Student: Here is the target, the Fe-S metabolism protein SufE from Chloroflexota: MKSIEQTEQEIIEEFEQFPDIDSKYSHLFKLGNDLPEMNPSLKNEDTLVKGCQSKLWFQLSQDDGKLHLHVDSDSMVIKGIGALFVRLVEGRQAEEIGNLSLDFIDRLNVWKLASDRNNGLLAMIDHLHKQAEALSEEH

And here is the starting minibinder: SLKKLSKKEIEERIEEVKEAMREVMKEEGKPFTKDIEERTAERLRKASESPGNLNYALDPKFREEFILVLYGNLMFDIANQ

Here is the predicted structure of the unmutated complex.
């Protein structure tokens, strides 16, 4: 399995293939559209992330020591970012993801132009870390 | 995935996006100048030729959100020239 840092670098290189900001956003829309719909039973008040202007559902679970991330949103930009976090998190140990940060997202060069989505991204990162910490402490 | 568009279809959809951008600019209290119109069309053509393809801006399902993204990016670029 590739390291989380190798996966981050691959995503950065993937976005570097798009010569302009408009193409990068089109790619985010594609990633969000390709993300499987979250199970409707998981889209409830417990998984709804507070403090996000868009509707954002976020559920991190653990099965046999491996993480599974489910994300959905009514914003295709936010859902696209969520898809990137799914790629980074899926199948990992909870201890591996504690260092995930906004630095990775900032390097994609899409962060600065979606200012009204900053709260959603910040809420997603915070929620991920809190859930990962809780799962690690179960042992 | 989205349908591949011909050059003619791309130009037709670009005209639709220009009109939608005019409405965004009106709602924001900003003039929809010839310069804005030309910049909008050029950005869409350029993006439609890149690996990412601009099909999402040209697809009615996603157009509303993408146009707001395009507006923000365009205003940012103008302010920083």

How does it sit?

Tutor: The binder's fourth helix lays Phe62, Glu65, Phe66, Val69 and Asn73 along a target surface including Ile21, Tyr25, Phe29 and Met76. Binder Arg43 forms a salt bridge with target Asp22. All structures and binding effects here are a model's predictions, not measurements. Each round mutates the reference, meaning the best design so far, and only an improvement replaces it.

Student: Do glycine in place of Lys46 and serine in place of Ala47 reduce predicted affinity?

Tutor: Yes, greatly, leaving no reliable placement. The original residues only graze target Asp20, Asp22 and Ser23. Glycine may destabilize the second helix, but neither mutation is tested alone.

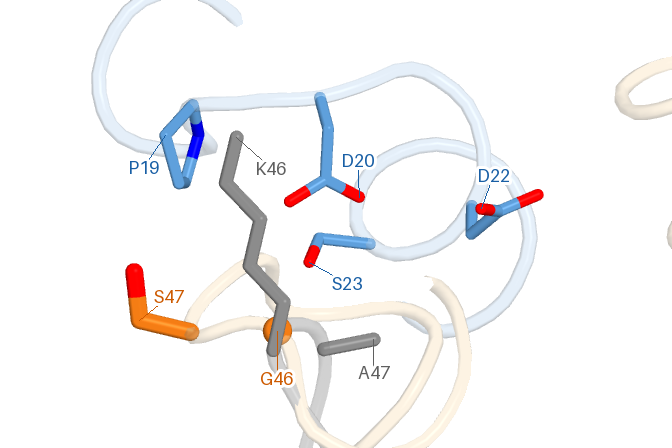
Gly46 and Ser47 overlaid on the reference pose near target Asp20, Asp22 and Ser23, with old side chains gray, new ones orange and target residues blue. The close-ups each come from a single predicted structure, whose polar contacts are dashed; a bond that most other predictions lack is treated as absent in the text.

Student: With arginine in place of Gly52 and lysine in place of Leu70, is binding predicted to be worse?

Tutor: Yes, worse. Arg52 reaches target Ser26 and Lys30, and Lys70 makes a salt bridge with Asp22, but binder Tyr56 loses Lys30. Arginine may sit uneasily beside that positive charge.

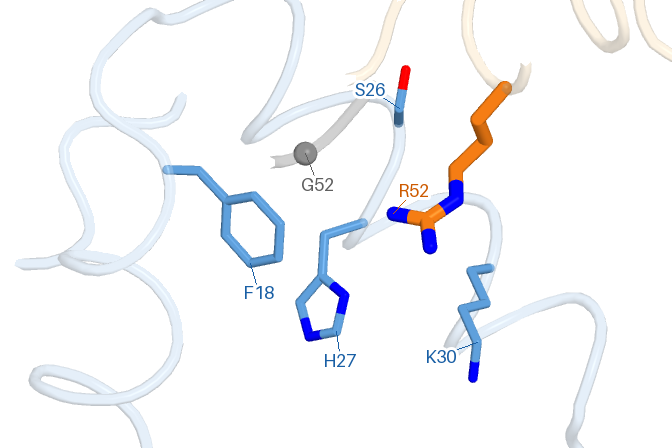
Arg52 near target Ser26 and Lys30, with the old binder overlaid on the new pose.

Student: Serine in place of Ala47, asparagine in place of Phe62: predicted gain, loss, or wash?

Tutor: Gain, giving a new reference. Ser47's hydroxyl hydrogen-bonds to target Asp20, which alanine's methyl cannot. Asn62 keeps target Phe29 but gives up Asn33 and Met76, while the binder's backbone gains hydrogen bonds to Ser26. Either mutation could be responsible.

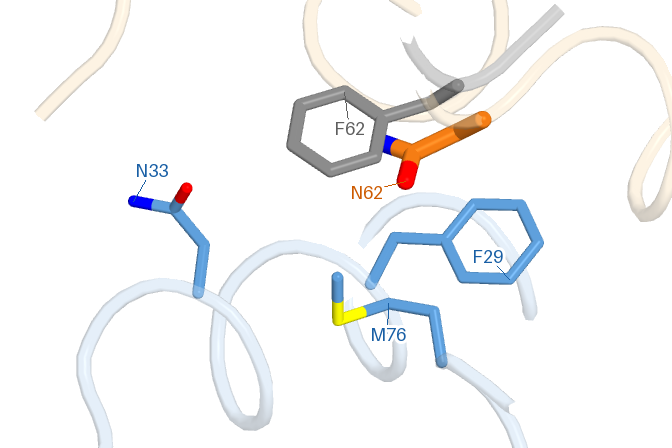
Asn62 replacing phenylalanine near target Phe29, Asn33 and Met76.

Student: What does asparagine in place of Glu49 do to the complex's predicted strength?

Tutor: Weakens it sharply, and the pose becomes uncertain. This loop glutamate has no consistent target contact, so the contacts offer no explanation.

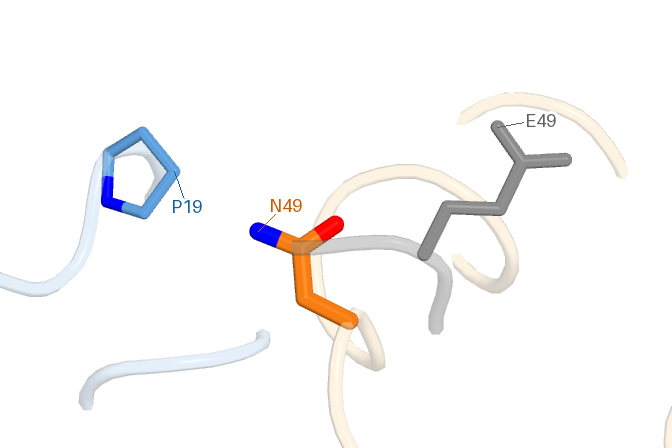
Asn49 overlaid on the reference pose near target Pro19.

Student: Classify lysine in place of Ser47 with glutamate in place of Tyr56.

Tutor: Strongly affinity-reducing, by prediction, with no settled pose. Ser47's bond to target Asp20 goes, as does Tyr56's ring against Phe29, Lys30 and Asn33. A charge beside Phe29 may be costly.

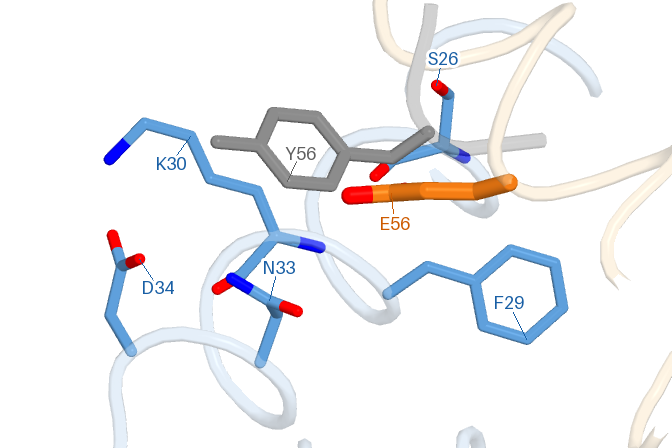
Glu56 overlaid on the reference pose near target Phe29, Lys30 and Asn33.

Student: Would histidine in place of Arg43 tighten or loosen the modelled grip?

Tutor: Loosen it greatly. The salt bridge to target Asp22 disappears and the binder sits differently. Shorter and mostly neutral, histidine probably cannot replace that pairing.

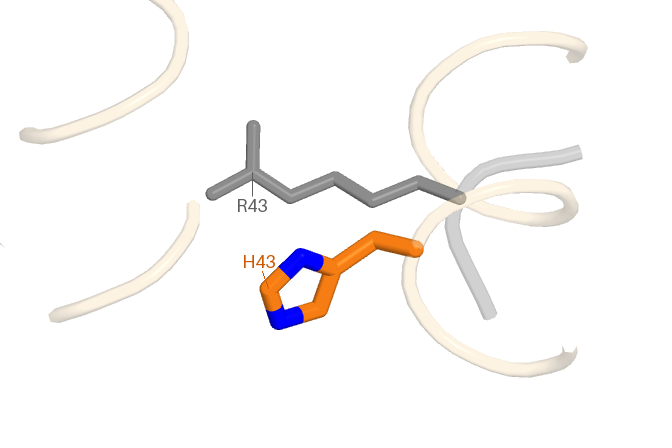
His43, with the old binder overlaid on the new pose and no target residue close enough to draw.

Student: Does phenylalanine in place of both Gly52 and Asn73 reduce predicted affinity?

Tutor: Yes, drastically, and no dependable pose emerges. Gly52 skims target Phe18 and Ser23, while Asn73 rests against Ile21. Either site may lack room for a ring.

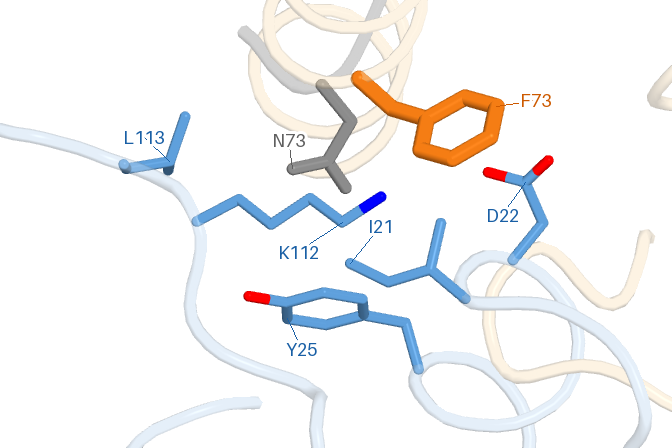
Phe73 overlaid on the reference pose near target Ile21, Asp22 and Tyr25.

Student: With alanine in place of Leu54 and leucine in place of Phe66, is predicted binding worse?

Tutor: Yes, far worse, with the placement unresolved. Leu54 leans on target Asp22 and Phe66 on Phe29. Shrinking both presumably removes useful packing.

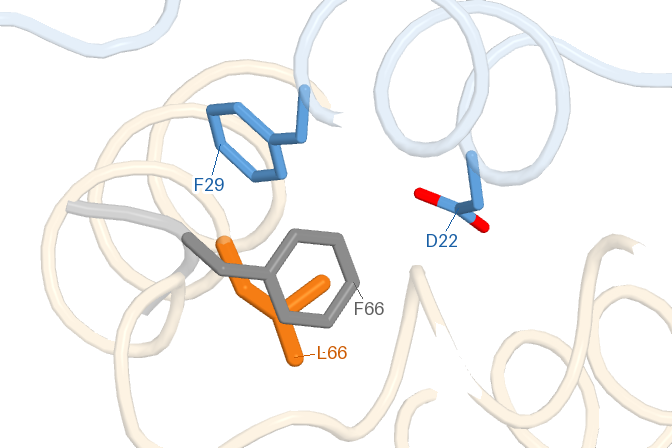
Leu66 overlaid on the reference pose near target Asp22 and Phe29.

Student: Phenylalanine in place of Asn62, valine in place of Gly72: gain, loss, or wash?

Tutor: A large predicted loss, without a trustworthy pose. Position 62, beside target Phe29, merely regains its starting residue. That casts some suspicion on valine, a bulkier, branched residue where glycine just brushes target Leu113.

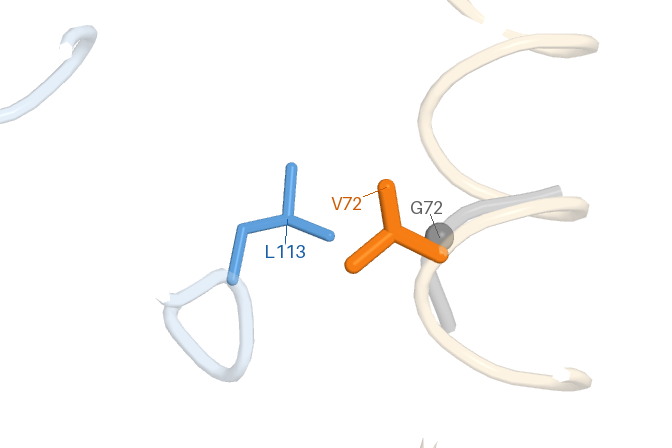
Val72 overlaid on the reference pose near target Leu113.

Student: What does leucine in place of Tyr56 do to the modelled complex?

Tutor: Strengthens it, so this becomes the reference. Tyrosine touches target Phe29, Lys30 and Asn33, whereas leucine nestles against Ser26 and Phe29. The pose shifts: binder Asn53 and Asn62 gain hydrogen bonds to Ser26 and Asn33 respectively, and Phe66 meets Tyr25. A compact hydrophobic residue seems to let its neighbours settle.

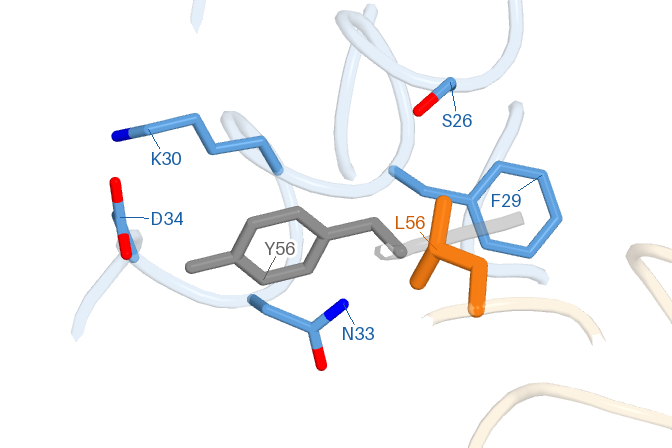
Leu56 replacing tyrosine near target Ser26, Phe29 and Lys30.

Student: How would you classify isoleucine in place of Asn73?

Tutor: Severely affinity-reducing in the prediction, with no clear pose. Asn73 now lies against target Ile21 and Tyr25 and hydrogen-bonds to Asp22, a bond isoleucine's side chain cannot make.

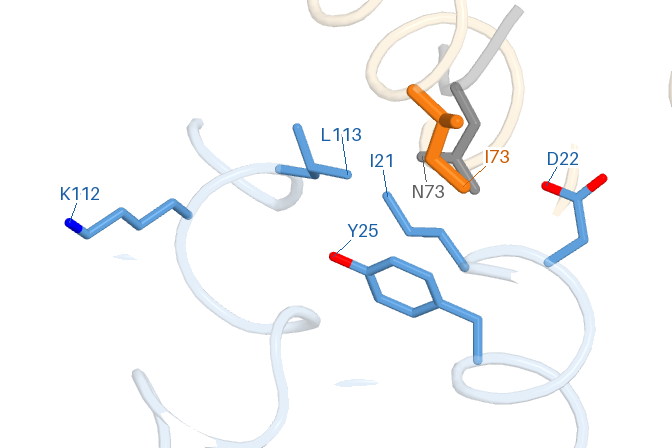
Ile73 near target Ile21, Asp22 and Tyr25.

Student: Would isoleucine in place of Asn53 with arginine in place of Glu65 tighten or loosen the grip?

Tutor: Loosen it greatly, by prediction, leaving the placement doubtful. Asn53 hydrogen-bonds to target Ser23 and Ser26, and Glu65 to Ser75 and the backbone of Met76 and Val77. Isoleucine lacks a polar group, and arginine donates hydrogen bonds where glutamate accepts them, so both networks probably suffer.

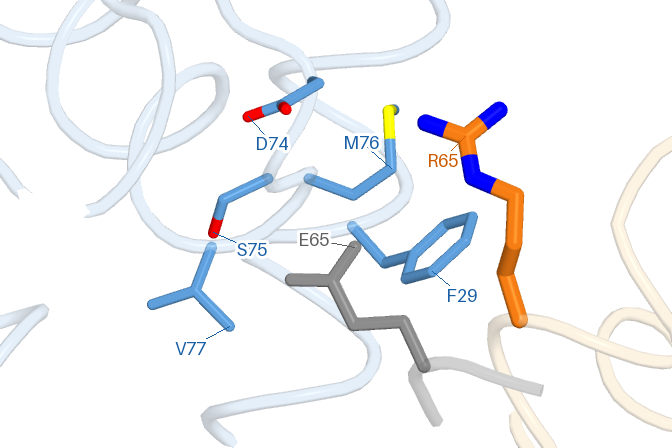
Arg65 near target Ser75, Met76 and Val77.

Student: Does leucine in place of Asn73 reduce predicted affinity?

Tutor: Yes, steeply, again without a credible pose. Leucine approximates asparagine's shape, suggesting that the polar amide facing target Asp22 is what matters.

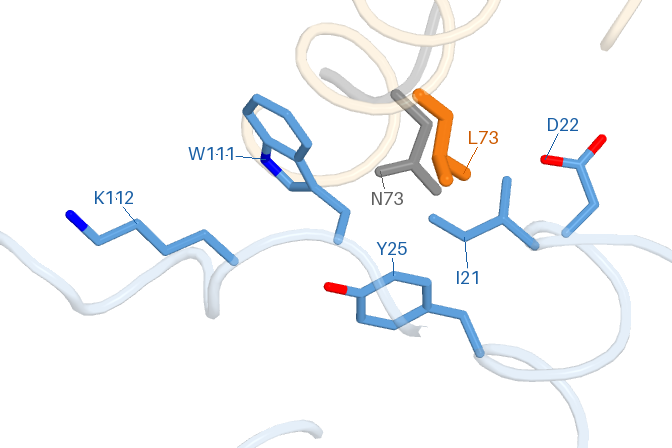
Leu73 near target Ile21, Asp22 and Tyr25.

Student: Is the variant with tryptophan in place of Phe66 expected to bind worse?

Tutor: Yes, worse. It keeps target Tyr25, Ser26 and Phe29 and adds Asp22. The extra contact doesn't explain the decline, though the larger ring may fit awkwardly.

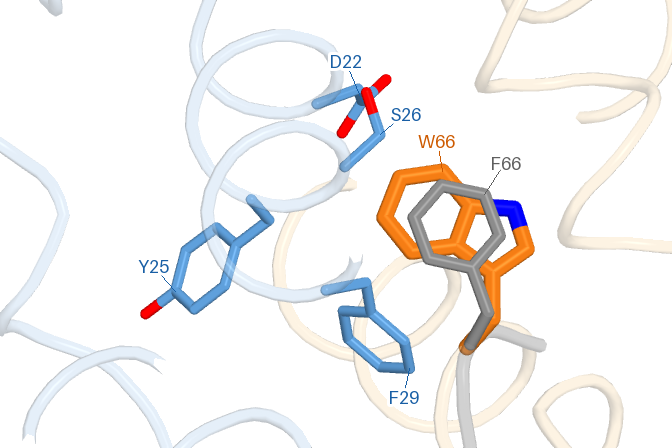
Trp66 near target Asp22, Tyr25, Ser26 and Phe29.

Student: Leucine in place of Phe66, by itself: gain, loss, or wash?

Tutor: A large predicted loss. Leucine holds target Phe29 but loses Tyr25 and Ser26, and binder Leu56 slips off Phe29. Phenylalanine appears best sized to span this aromatic patch.

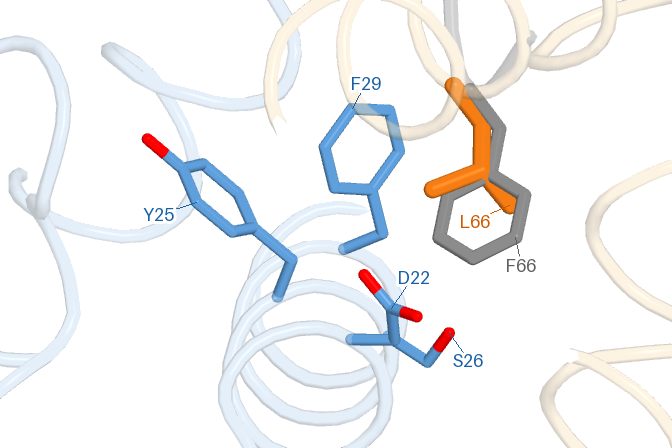
Leu66 near target Tyr25, Ser26 and Phe29.

Student: What does serine in place of Lys61 do to the complex's predicted strength?

Tutor: Weakens it badly, and the pose is uncertain. Lys61 hydrogen-bonds from a loop to target Asn33, and serine is probably too short to reach.

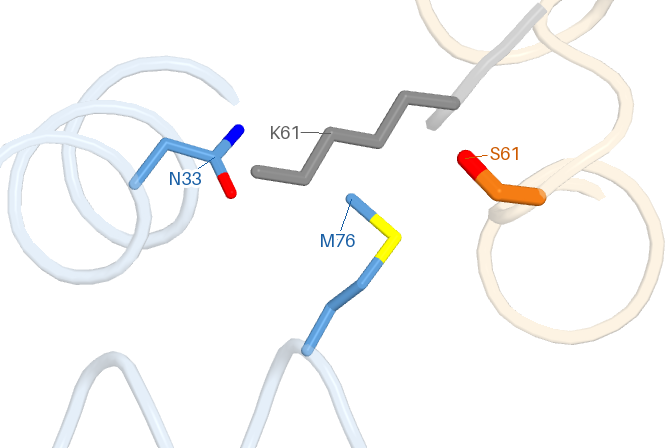
Ser61 near target Asn33 and Met76.

Student: Classify asparagine in place of Glu49, now alongside Leu56.

Tutor: Predicted to be affinity-enhancing, making it the reference. Where glutamate has no lasting contact, Asn49 touches target Phe18, hydrogen-bonds to Ser26 and makes a backbone hydrogen bond with Ser23. Binder Ser48 gains bonds to Asp20 and Ser23. This mutation fares very poorly alongside Tyr56, so the pose shift with Leu56 plausibly makes it useful.

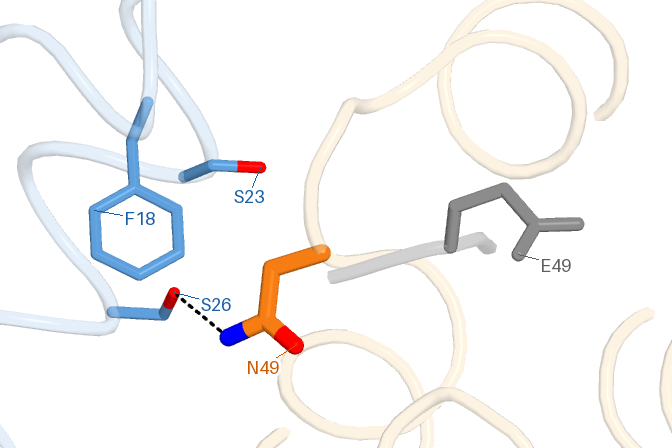
Asn49 near target Phe18, Ser23 and Ser26, with the old binder overlaid on the new pose.

Student: Would tryptophan in place of Arg43 tighten or loosen the modelled grip?

Tutor: Loosen it sharply, with no convincing placement. Like histidine, tryptophan lacks arginine's long, positively charged reach toward target Asp22, which probably explains both results.

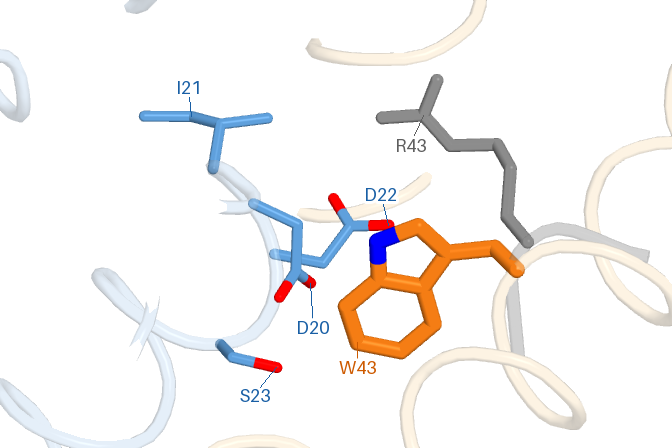
Trp43 overlaid on the reference pose near target Asp20, Asp22 and Ser23.

Student: Which design is best overall?

Tutor: The one carrying Ser47, Asn49, Leu56 and Asn62, predicted to bind far better than the start, with a confidently modelled interface: SLKKLSKKEIEERIEEVKEAMREVMKEEGKPFTKDIEERTAERLRKSSNSPGNLNLALDPKNREEFILVLYGNLMFDIANQ

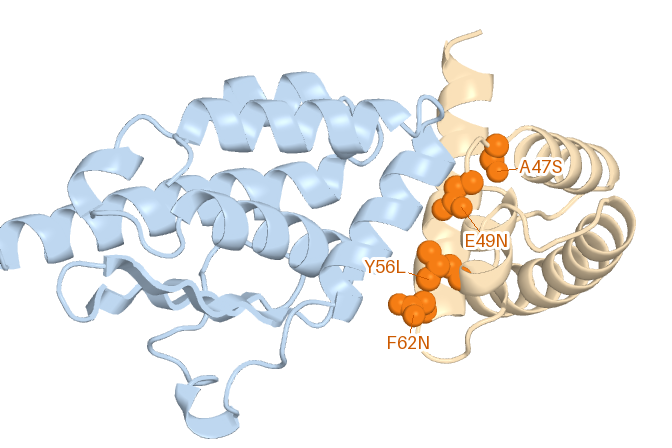
The final complex, with the target pale blue, the binder pale orange and side chains differing from the start as orange spheres.

Student: So what does this target want from a binder?

Tutor: The predictions favor a snug hydrophobic centre, with binder Phe66 spanning target Tyr25 and Phe29 and a compact Leu56 beside it. Around that, they favor well-placed polar groups: binder Arg43 and Asn73 toward target Asp22, Lys61 toward Asn33, and, once Leu56 is present, Asn49 toward Ser23 and Ser26. Binder Asn53 and Glu65 also look worth keeping for their hydrogen bonds, though they are only mutated together.

They argue against rings at binder position 43, hydrophobic residues at 73, a short side chain at 61, and resizing Phe66. Bulk at 52 or 72 is suspect, but appears only in paired mutations. Added contacts alone do not guarantee better predicted binding.